# Editing a helical minibinder against flagellar FliJ

## The starting design

The starting design is a 71-residue minibinder modelled against the helices of the flagellar protein FliJ from Ligilactobacillus agilis.

Target sequence: MEKFQFSLEKVLTYRQQLEQEAKLEFAAVQRQVNEREAKLDELAKERAQMLTVPEQTLGRMQVQHRYLAQLEQVSSELQLEVDQLQGQLDQALDGYVKAQQQRKVIEKLRAKKEAEYQQVLRQAEQKQLDDLANRKQLIS

Starting binder sequence: SISKKLRFLMRRAIGNYLLSDPDDYTPDEVFDDARELVERQPDPALLAEFDSPEARAAFADAWARLMGGGQ

This is the structural model for those sequences.
């Protein structure tokens, strides 16, 4: 009996590779969003802290106002980047899940073919046992 | 019935789940875990929307559409 061979083994390997590439792409876009959101959180905390500082002089008021304006501008730019990344993240997620499903289809087929092979193997083993029993009757 | 931003966060939560390579979480468990992601958003209205019954149902539907291909 020949060893189990799956005719679509190269297709399965290719699908596994595509799934891994899609996973890495999704993770990379997710990291970009997470990094920008973490920076937005830092800026929000810094802005909140600056707003609680008691105001003393006109010079300090002017510096504080300029600094708060800079924090707001940087935060607005980061928020726009997060918004632009949303479409890329959705596309990467769809691609990752699609690649996973395509790999799972081939794996299910492989499992089915392996089960069929195991049944053929069991039938061949039973025939060998039957043949040995017959030969035992004829030969010592 | 639910906002686009909440739908985006739900899909991110599903993606985070997939990246963690888990075997046996239910959609409800992943939805509950997504609360932390929603809480970190600057708009407090998103958390109120997340706590509505419509949000859990929408998450289950998004999960089925994204994860359940082929049945």
């Amino acid at each position: 009996m020949e060893k189990f061979q799956f005719s679509l083994e190269k297709v399965l390997t290719y699908r596994q590779q595509l799934e891994q590439e899609a996973k890495l792409e999704f993770a990379a876009v997710q990291r970009q969003v997470n990094e920008r959101e973490a920076k937005l959180d830092e800026l929000a905390k810094e802005r909140a802290q600056m707003l609680t500082v008691p105001e003393q002089t006109l010079g300090r008021m002017q510096v504080q106002h300029r600094y708060l304006a800079q924090l707001e501008q940087v935060s607005s730019e980061l928020q726009l980047e997060v918004d632009q990344l949303q479409g890329q993240l959705d596309q990467a997620l769809d691609g990752y899940v699609k690649a996973q499903q395509q790999r799972k289809v081939i794996e299910k087929l492989r499992a089915k073919k392996e089960a069929e092979y195991q049944q053929v193997l069991r039938q061949a083993e039973q025939k060998q046992l039957d043949d040995l029993a017959n030969r035992k009757q004829l030969i010592s | 019935s639910i906002s686009k931003k909440l739908r985006f966060l739900m899909r991110r939560a599903i993606g985070n789940y997939l990246l963690s390579d888990p075997d046996d979480y239910t959609p409800d468990e992943v939805f509950d875990d997504a609360r932390e992601l929603v809480e970190r958003q600057p708009d407090p209205a998103l958390l109120a929307e997340f706590d509505s019954p419509e949000a859990r149902a929408a998450f289950a539907d998004a999960w089925a559409r994204l994860m359940g291909g082929g049945q």

Binder helix 1 supplies most of the interface. Its Arg11 forms salt bridges with target Asp90 and Asp94 and lies against Leu93. Binder Arg12 pairs with target Glu37, hydrogen-bonds to Asn34 and rests on Leu89. The binder's Phe8, Asn16, Leu18 and Leu19 extend this face, joined by Leu66 from helix 4.

All structures and changes in binding are computational predictions, not laboratory measurements. Each design applies edits to the parent sequence, meaning the best binder up to that point.

## Design 1: glycine 70 to aspartate

The edit adds a negative charge in helix 4, where Gly70 has no lasting target contact. Predicted affinity is essentially unchanged, and the edit is not kept. Asp70 forms a salt bridge with target Lys108, which may be too exposed to add much.

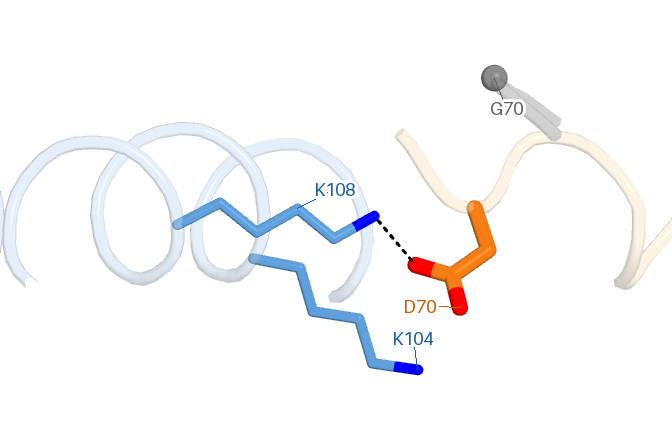
Glycine 70 to aspartate near target Lys104 and Lys108 (blue), with the old residue (gray) overlaid on the pose of the new (orange). Only one of the repeated predictions is pictured each time, with dashes for its possible hydrogen bonds; the text counts only contacts that most of the models share.

## Design 2: leucine 66 to glutamate, glycine 68 to asparagine

In helix 4, Leu66 lies against target Leu93 and Val97 and makes a backbone hydrogen bond to Gln101, which binder Gly68 grazes. Predicted affinity stays about level, so the parent sequence stands. Glu66 keeps the hydrogen bond but loses the packing and approaches the like-charged target Asp94, while Asn68 makes no steady contact. A new backbone hydrogen bond between binder Leu18 and target Tyr96 may compensate.

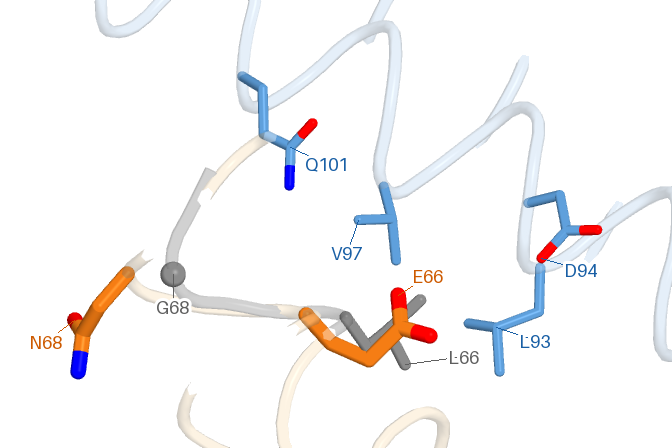
Leucine 66 to glutamate and glycine 68 to asparagine, with target Leu93, Asp94, Val97 and Gln101.

## Design 3: arginine 12 to tryptophan, leucine 66 to valine

Arg12 engages target Asn34, Glu37 and Leu89, while Leu66 covers target Leu93 and Val97. Predicted affinity decreases sharply, and both edits are dropped. The binder cannot be placed reliably. Since position 66 tolerates glutamate, losing the arginine's salt bridge and hydrogen bond is the likelier cause, though neither edit is tested alone.

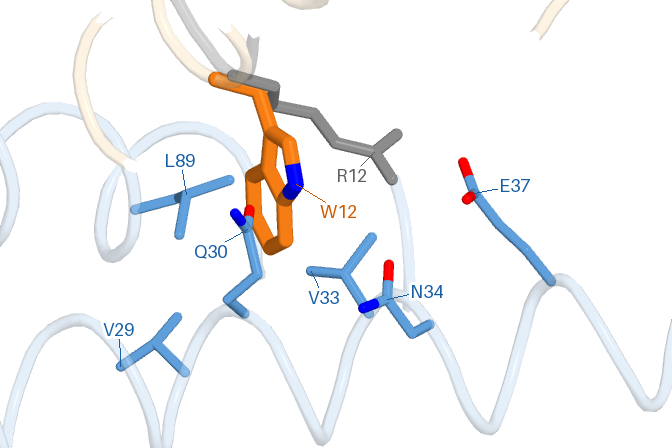
Arginine 12 to tryptophan, overlaid on the parent pose near target Asn34, Glu37 and Leu89.

## Design 4: lysine 5 to glutamine

This edit neutralizes Lys5, which sits early in helix 1 without a stable target contact. Predicted affinity increases, and the design becomes the parent sequence. Gln5 only brushes target Gln86. A neutral amide may suit that neighbor, but so light a contact explains little.

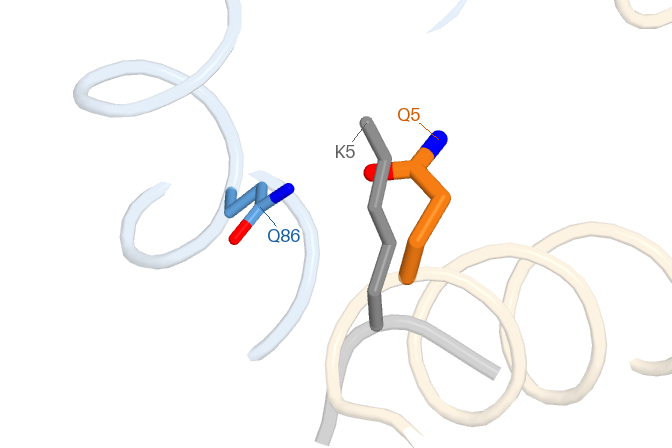
Lysine 5 to glutamine beside target Gln86.

## Design 5: glycine 15 to leucine, leucine 19 to aspartate

In helix 1, Gly15 lightly touches target Phe26 and Leu93, and Leu19 rests on target Lys23, Phe26 and Ala27. Predicted affinity is much lower, and the edits are discarded. No dependable binding arrangement emerges. Leucine may crowd a close approach between helices, and aspartate would put charge against a largely nonpolar patch.

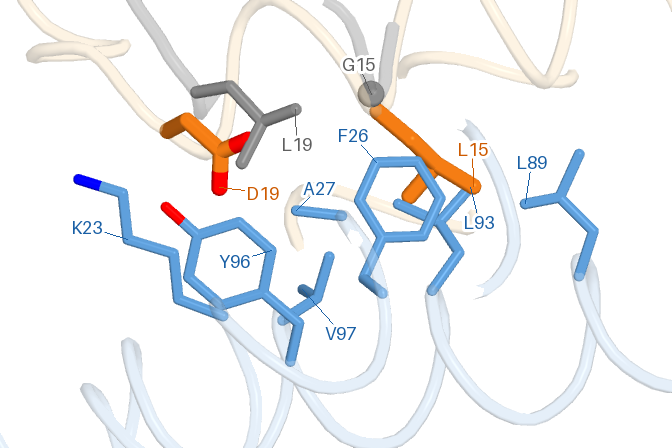
Glycine 15 to leucine and leucine 19 to aspartate, overlaid on the parent pose near target Lys23, Phe26, Ala27 and Leu93.

## Design 6: arginine 11 to lysine, arginine 12 to alanine, asparagine 16 to glutamate, leucine 66 to lysine

The arginines pair with target Asp90, Asp94 and Glu37, Asn16 hydrogen-bonds to target Gln30, and Leu66 meets target Leu93 and Val97. A large decrease in predicted affinity leaves the parent sequence in place. The binder's position is uncertain. Weakened pairing with the target's acids is plausible, but the edits cannot be separated.

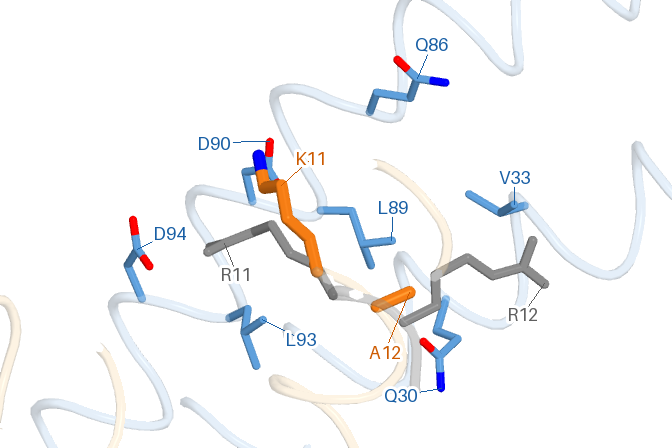
Arginine 11 to lysine and arginine 12 to alanine, overlaid on the parent pose near target Leu89, Asp90 and Asp94.

## Design 7: glycine 15 to isoleucine

A branched side chain replaces Gly15, which just reaches target Phe26 and Leu93. Predicted affinity is lower, so glycine stays. Ile15 packs against both residues, but the binder shifts. Its Leu18 and Leu19 gain contacts around target Tyr96, Val97 and Gln100, while its Phe8 and Arg11 lose their packing. The added bulk probably levers the earlier part of helix 1 out of position.

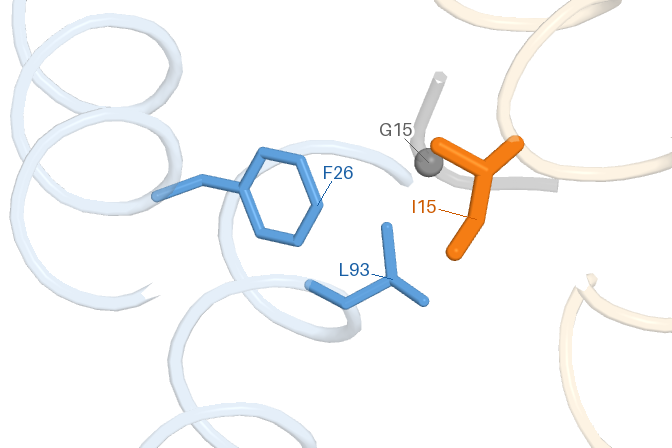
Glycine 15 to isoleucine with target Phe26 and Leu93.

## Design 8: phenylalanine 8 to tyrosine, aspartate 23 to glutamate

Phe8 in helix 1 lies on target Gln86 and Leu89, whereas Asp23, in a binder loop, has no regular target partner. Predicted affinity is higher, and both edits are carried forward. Tyr8 keeps the same packing and Glu23 stays free, so the contacts do not explain the gain.

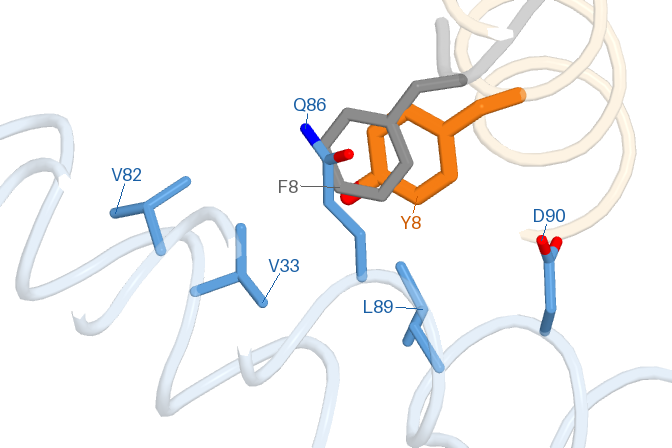
Phenylalanine 8 to tyrosine near target Gln86, Leu89 and Asp90.

## Design 9: glutamine 5 to methionine, arginine 11 to glutamate, leucine 18 to aspartate, arginine 40 to tyrosine

Gln5 now hydrogen-bonds to target Gln86, Arg11 bridges target Asp90 and Asp94, and Leu18 rests on target Tyr96. From helix 2, Arg40 pairs with target Asp41. Predicted affinity decreases greatly, and no edit is kept. The complex has no well-defined pose. Charge repulsion at position 11 is one likely contributor, alongside lost packing and salt bridges.

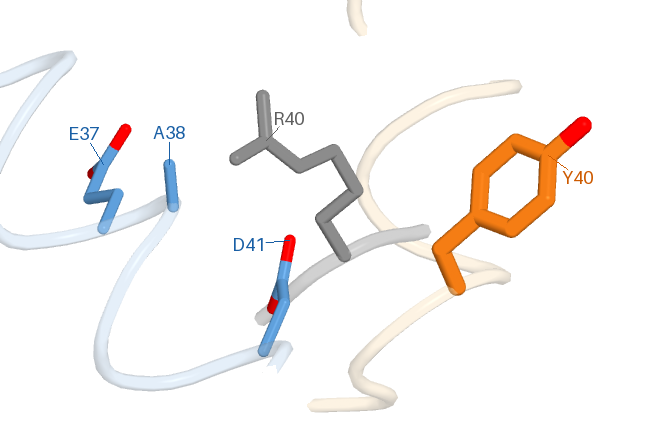
Arginine 40 to tyrosine, overlaid on the parent pose near target Glu37, Ala38 and Asp41.

## Design 10: arginine 7 to asparagine, arginine 65 to threonine

Neither Arg7 in helix 1 nor Arg65 in helix 4 touches the target consistently. Predicted affinity is far lower, and the parent sequence is retained. The binder has no reliable placement, which direct contacts do not explain. Its fold or overall charge may be involved.

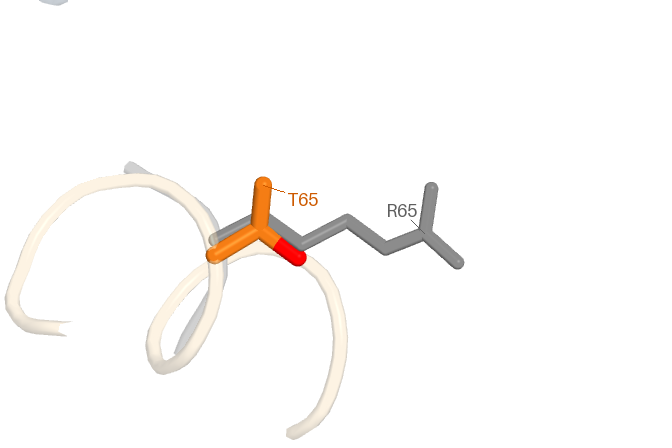
Arginine 65 to threonine, overlaid on the parent pose, with no target residue near enough to draw.

## Design 11: tyrosine 8 to tryptophan, arginine 12 to tyrosine, glycine 15 to threonine, leucine 19 to glutamate

Along helix 1, Tyr8 and Arg12 share target Leu89, with the arginine also holding Asn34 and Glu37. Binder Gly15 grazes target Phe26, against which binder Leu19 packs. Predicted affinity decreases steeply, and the edits are set aside. No trustworthy pose remains, perhaps through a mix of crowding, a lost salt bridge and charge on a nonpolar patch.

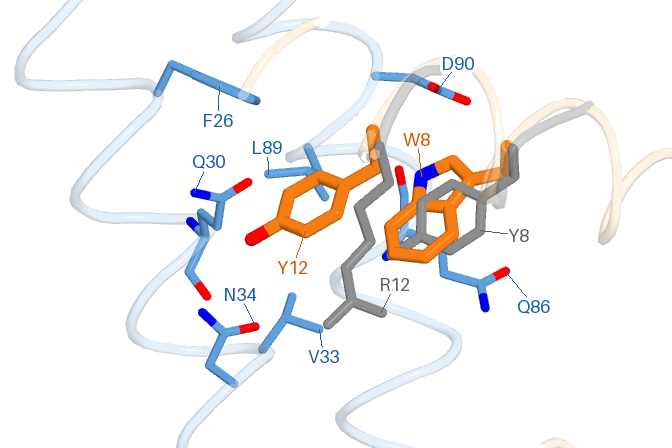
Tyrosine 8 to tryptophan and arginine 12 to tyrosine, overlaid on the parent pose near target Asn34, Gln86 and Leu89.

## Design 12: asparagine 16 to glutamine, aspartate 51 to asparagine, arginine 65 to glutamate, glycine 70 to aspartate

Asn16 hydrogen-bonds to target Gln30, while the binder's Asp51 (helix 3), Arg65 and Gly70 lack steady target contacts. Predicted affinity increases, and all four edits enter the parent sequence. Gln16 skims target Phe26, Gln30 and Asn34, Asn51 remains free, and Glu65 brushes target Val97. Asp70 pairs with target Lys104, rather than Lys108 as in design 1. That bridge may help, but the same edit alone is neutral there, so credit cannot be assigned.

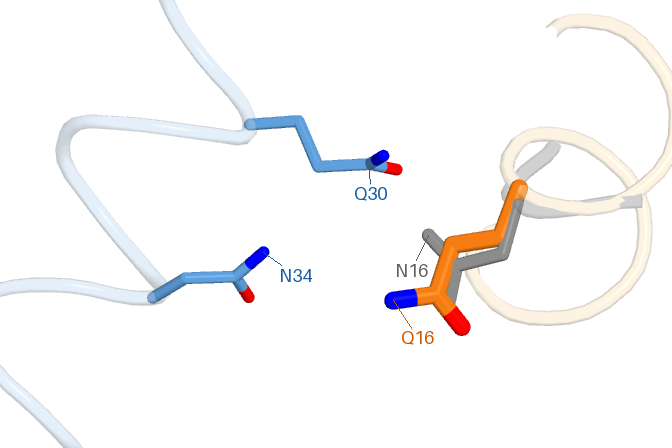
Asparagine 16 to glutamine beside target Gln30 and Asn34.

## Design 13: arginine 11 to alanine, methionine 67 to isoleucine

Arg11 spans target Asp90, Leu93 and Asp94, while Met67 in helix 4 has no persistent target contact. Predicted affinity is much lower, and neither edit is adopted. The binder's placement is unresolved. Alanine cannot form the arginine's salt bridges, a likely cause, although Ile67 could also disturb the fold.

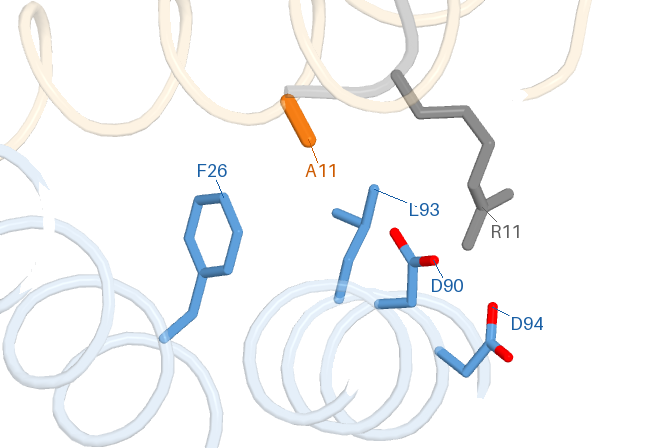
Arginine 11 to alanine with target Phe26, Asp90, Leu93 and Asp94.

## Design 14: glycine 15 to methionine, leucine 37 to asparagine

Gly15 lightly contacts target Phe26, Gln30 and Leu93, and Leu37 in helix 2 grazes target Glu37. With predicted affinity far lower, the parent sequence stands. No clear pose is found. Crowding at position 15 would fit the isoleucine result, though Asn37 may contribute.

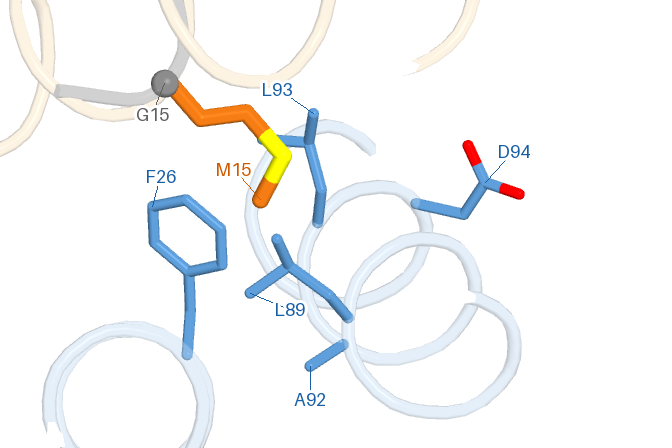
Glycine 15 to methionine, overlaid on the parent pose near target Phe26, Leu89 and Leu93.

## Design 15: arginine 11 to asparagine

A short, neutral amide replaces the arginine that engages target Asp90, Asp94 and Leu93. Predicted affinity decreases sharply, so arginine stays. Asn11 still meets target Leu93, but the salt bridges vanish and the binder shifts. Its Arg12, Gln16 and Leu18 gain contacts, while its Leu19 and Leu66 lose target Phe26 and Val97, respectively. This isolated edit suggests that the salt bridges hold helix 1 in register.

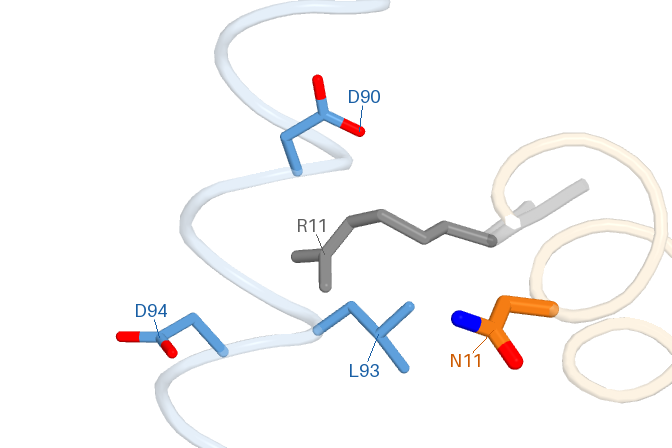
Arginine 11 to asparagine with target Asp90, Leu93 and Asp94.

## Design 16: arginine 11 to lysine, arginine 40 to histidine

Arg11 pairs with target Asp90 and Asp94, and Arg40 with target Asp41. Predicted affinity is far lower, and both edits are rejected. The binder cannot be positioned with confidence. Lysine keeps the charge but may not span the aspartates as arginine's broad guanidinium group does. Losing the bridge from position 40 could also be responsible.

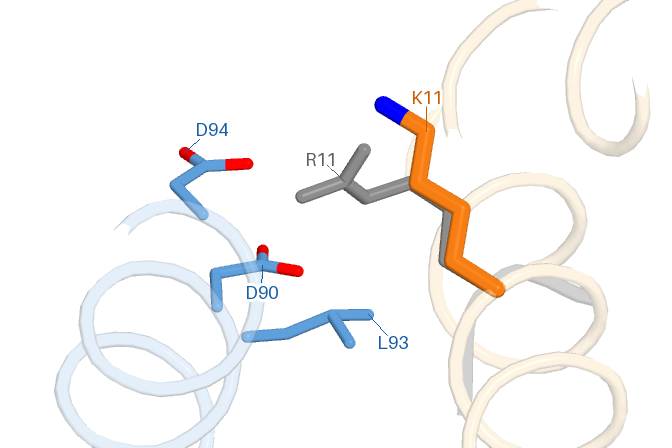
Arginine 11 to lysine, overlaid on the parent pose near target Asp90, Leu93 and Asp94.

## Design 17: glutamine 5 to lysine, tyrosine 8 to phenylalanine

Both edits restore starting residues, replacing Gln5, which hydrogen-bonds to target Gln86, and Tyr8, which lies on target Gln86 and Leu89. Predicted affinity is about the same, and the parent sequence is kept. Lys5 pairs with target Asp83, and Phe8 moves onto target Gly87 and Asp90. The binder's Arg11, Arg12 and Arg40 adjust their contacts, and its Leu18 leaves target Tyr96. These exchanges may balance, suggesting that the preferences at positions 5 and 8 depend on context.

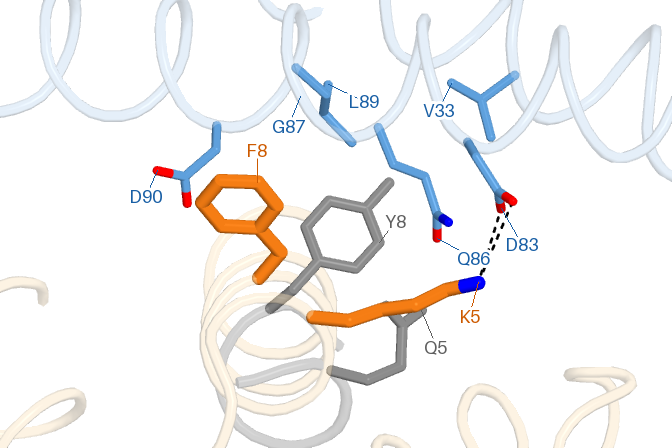
Glutamine 5 to lysine and tyrosine 8 to phenylalanine near target Asp83, Gln86, Gly87 and Asp90.

## The final design

Design 12 is the best overall, with a confidently modelled interface and far higher predicted affinity than the start. It carries Gln5, Tyr8, Gln16, Glu23, Asn51, Glu65 and Asp70.

Final binder sequence: SISKQLRYLMRRAIGQYLLSDPEDYTPDEVFDDARELVERQPDPALLAEFNSPEARAAFADAWAELMGGDQ

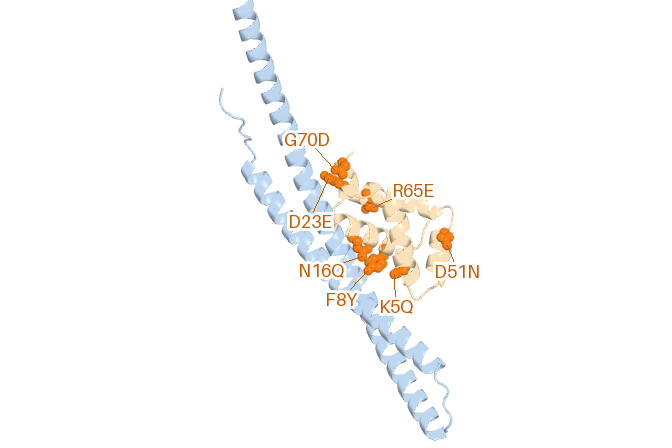
The final complex, with the target pale blue, the binder pale orange and side chains that differ from the start as orange spheres.

## What this target wants from a binder

The predictions favor a helix that presents arginines to the target's acids. The clearest case is binder Arg11, against target Asp90 and Asp94. Binder Arg12 and Arg40, facing target Glu37 and Asp41, also appear worth keeping, although neither is edited alone.

Around them, the favored binder has an aromatic ring at position 8 near target Gln86 and Leu89, and leucines at 18 and 19 against target Tyr96 and Phe26. Glycine at 15 appears to let the helices approach closely. The edges are more permissive: binder Gln5, Leu66 and Asp70 all make contacts, but alternatives give similar predicted affinity in some designs.

The predictions argue against removing the interface arginines, adding bulk at position 15 and, less certainly, placing acids at 18 or 19. An added contact does not by itself raise predicted affinity, particularly when it displaces helix 1.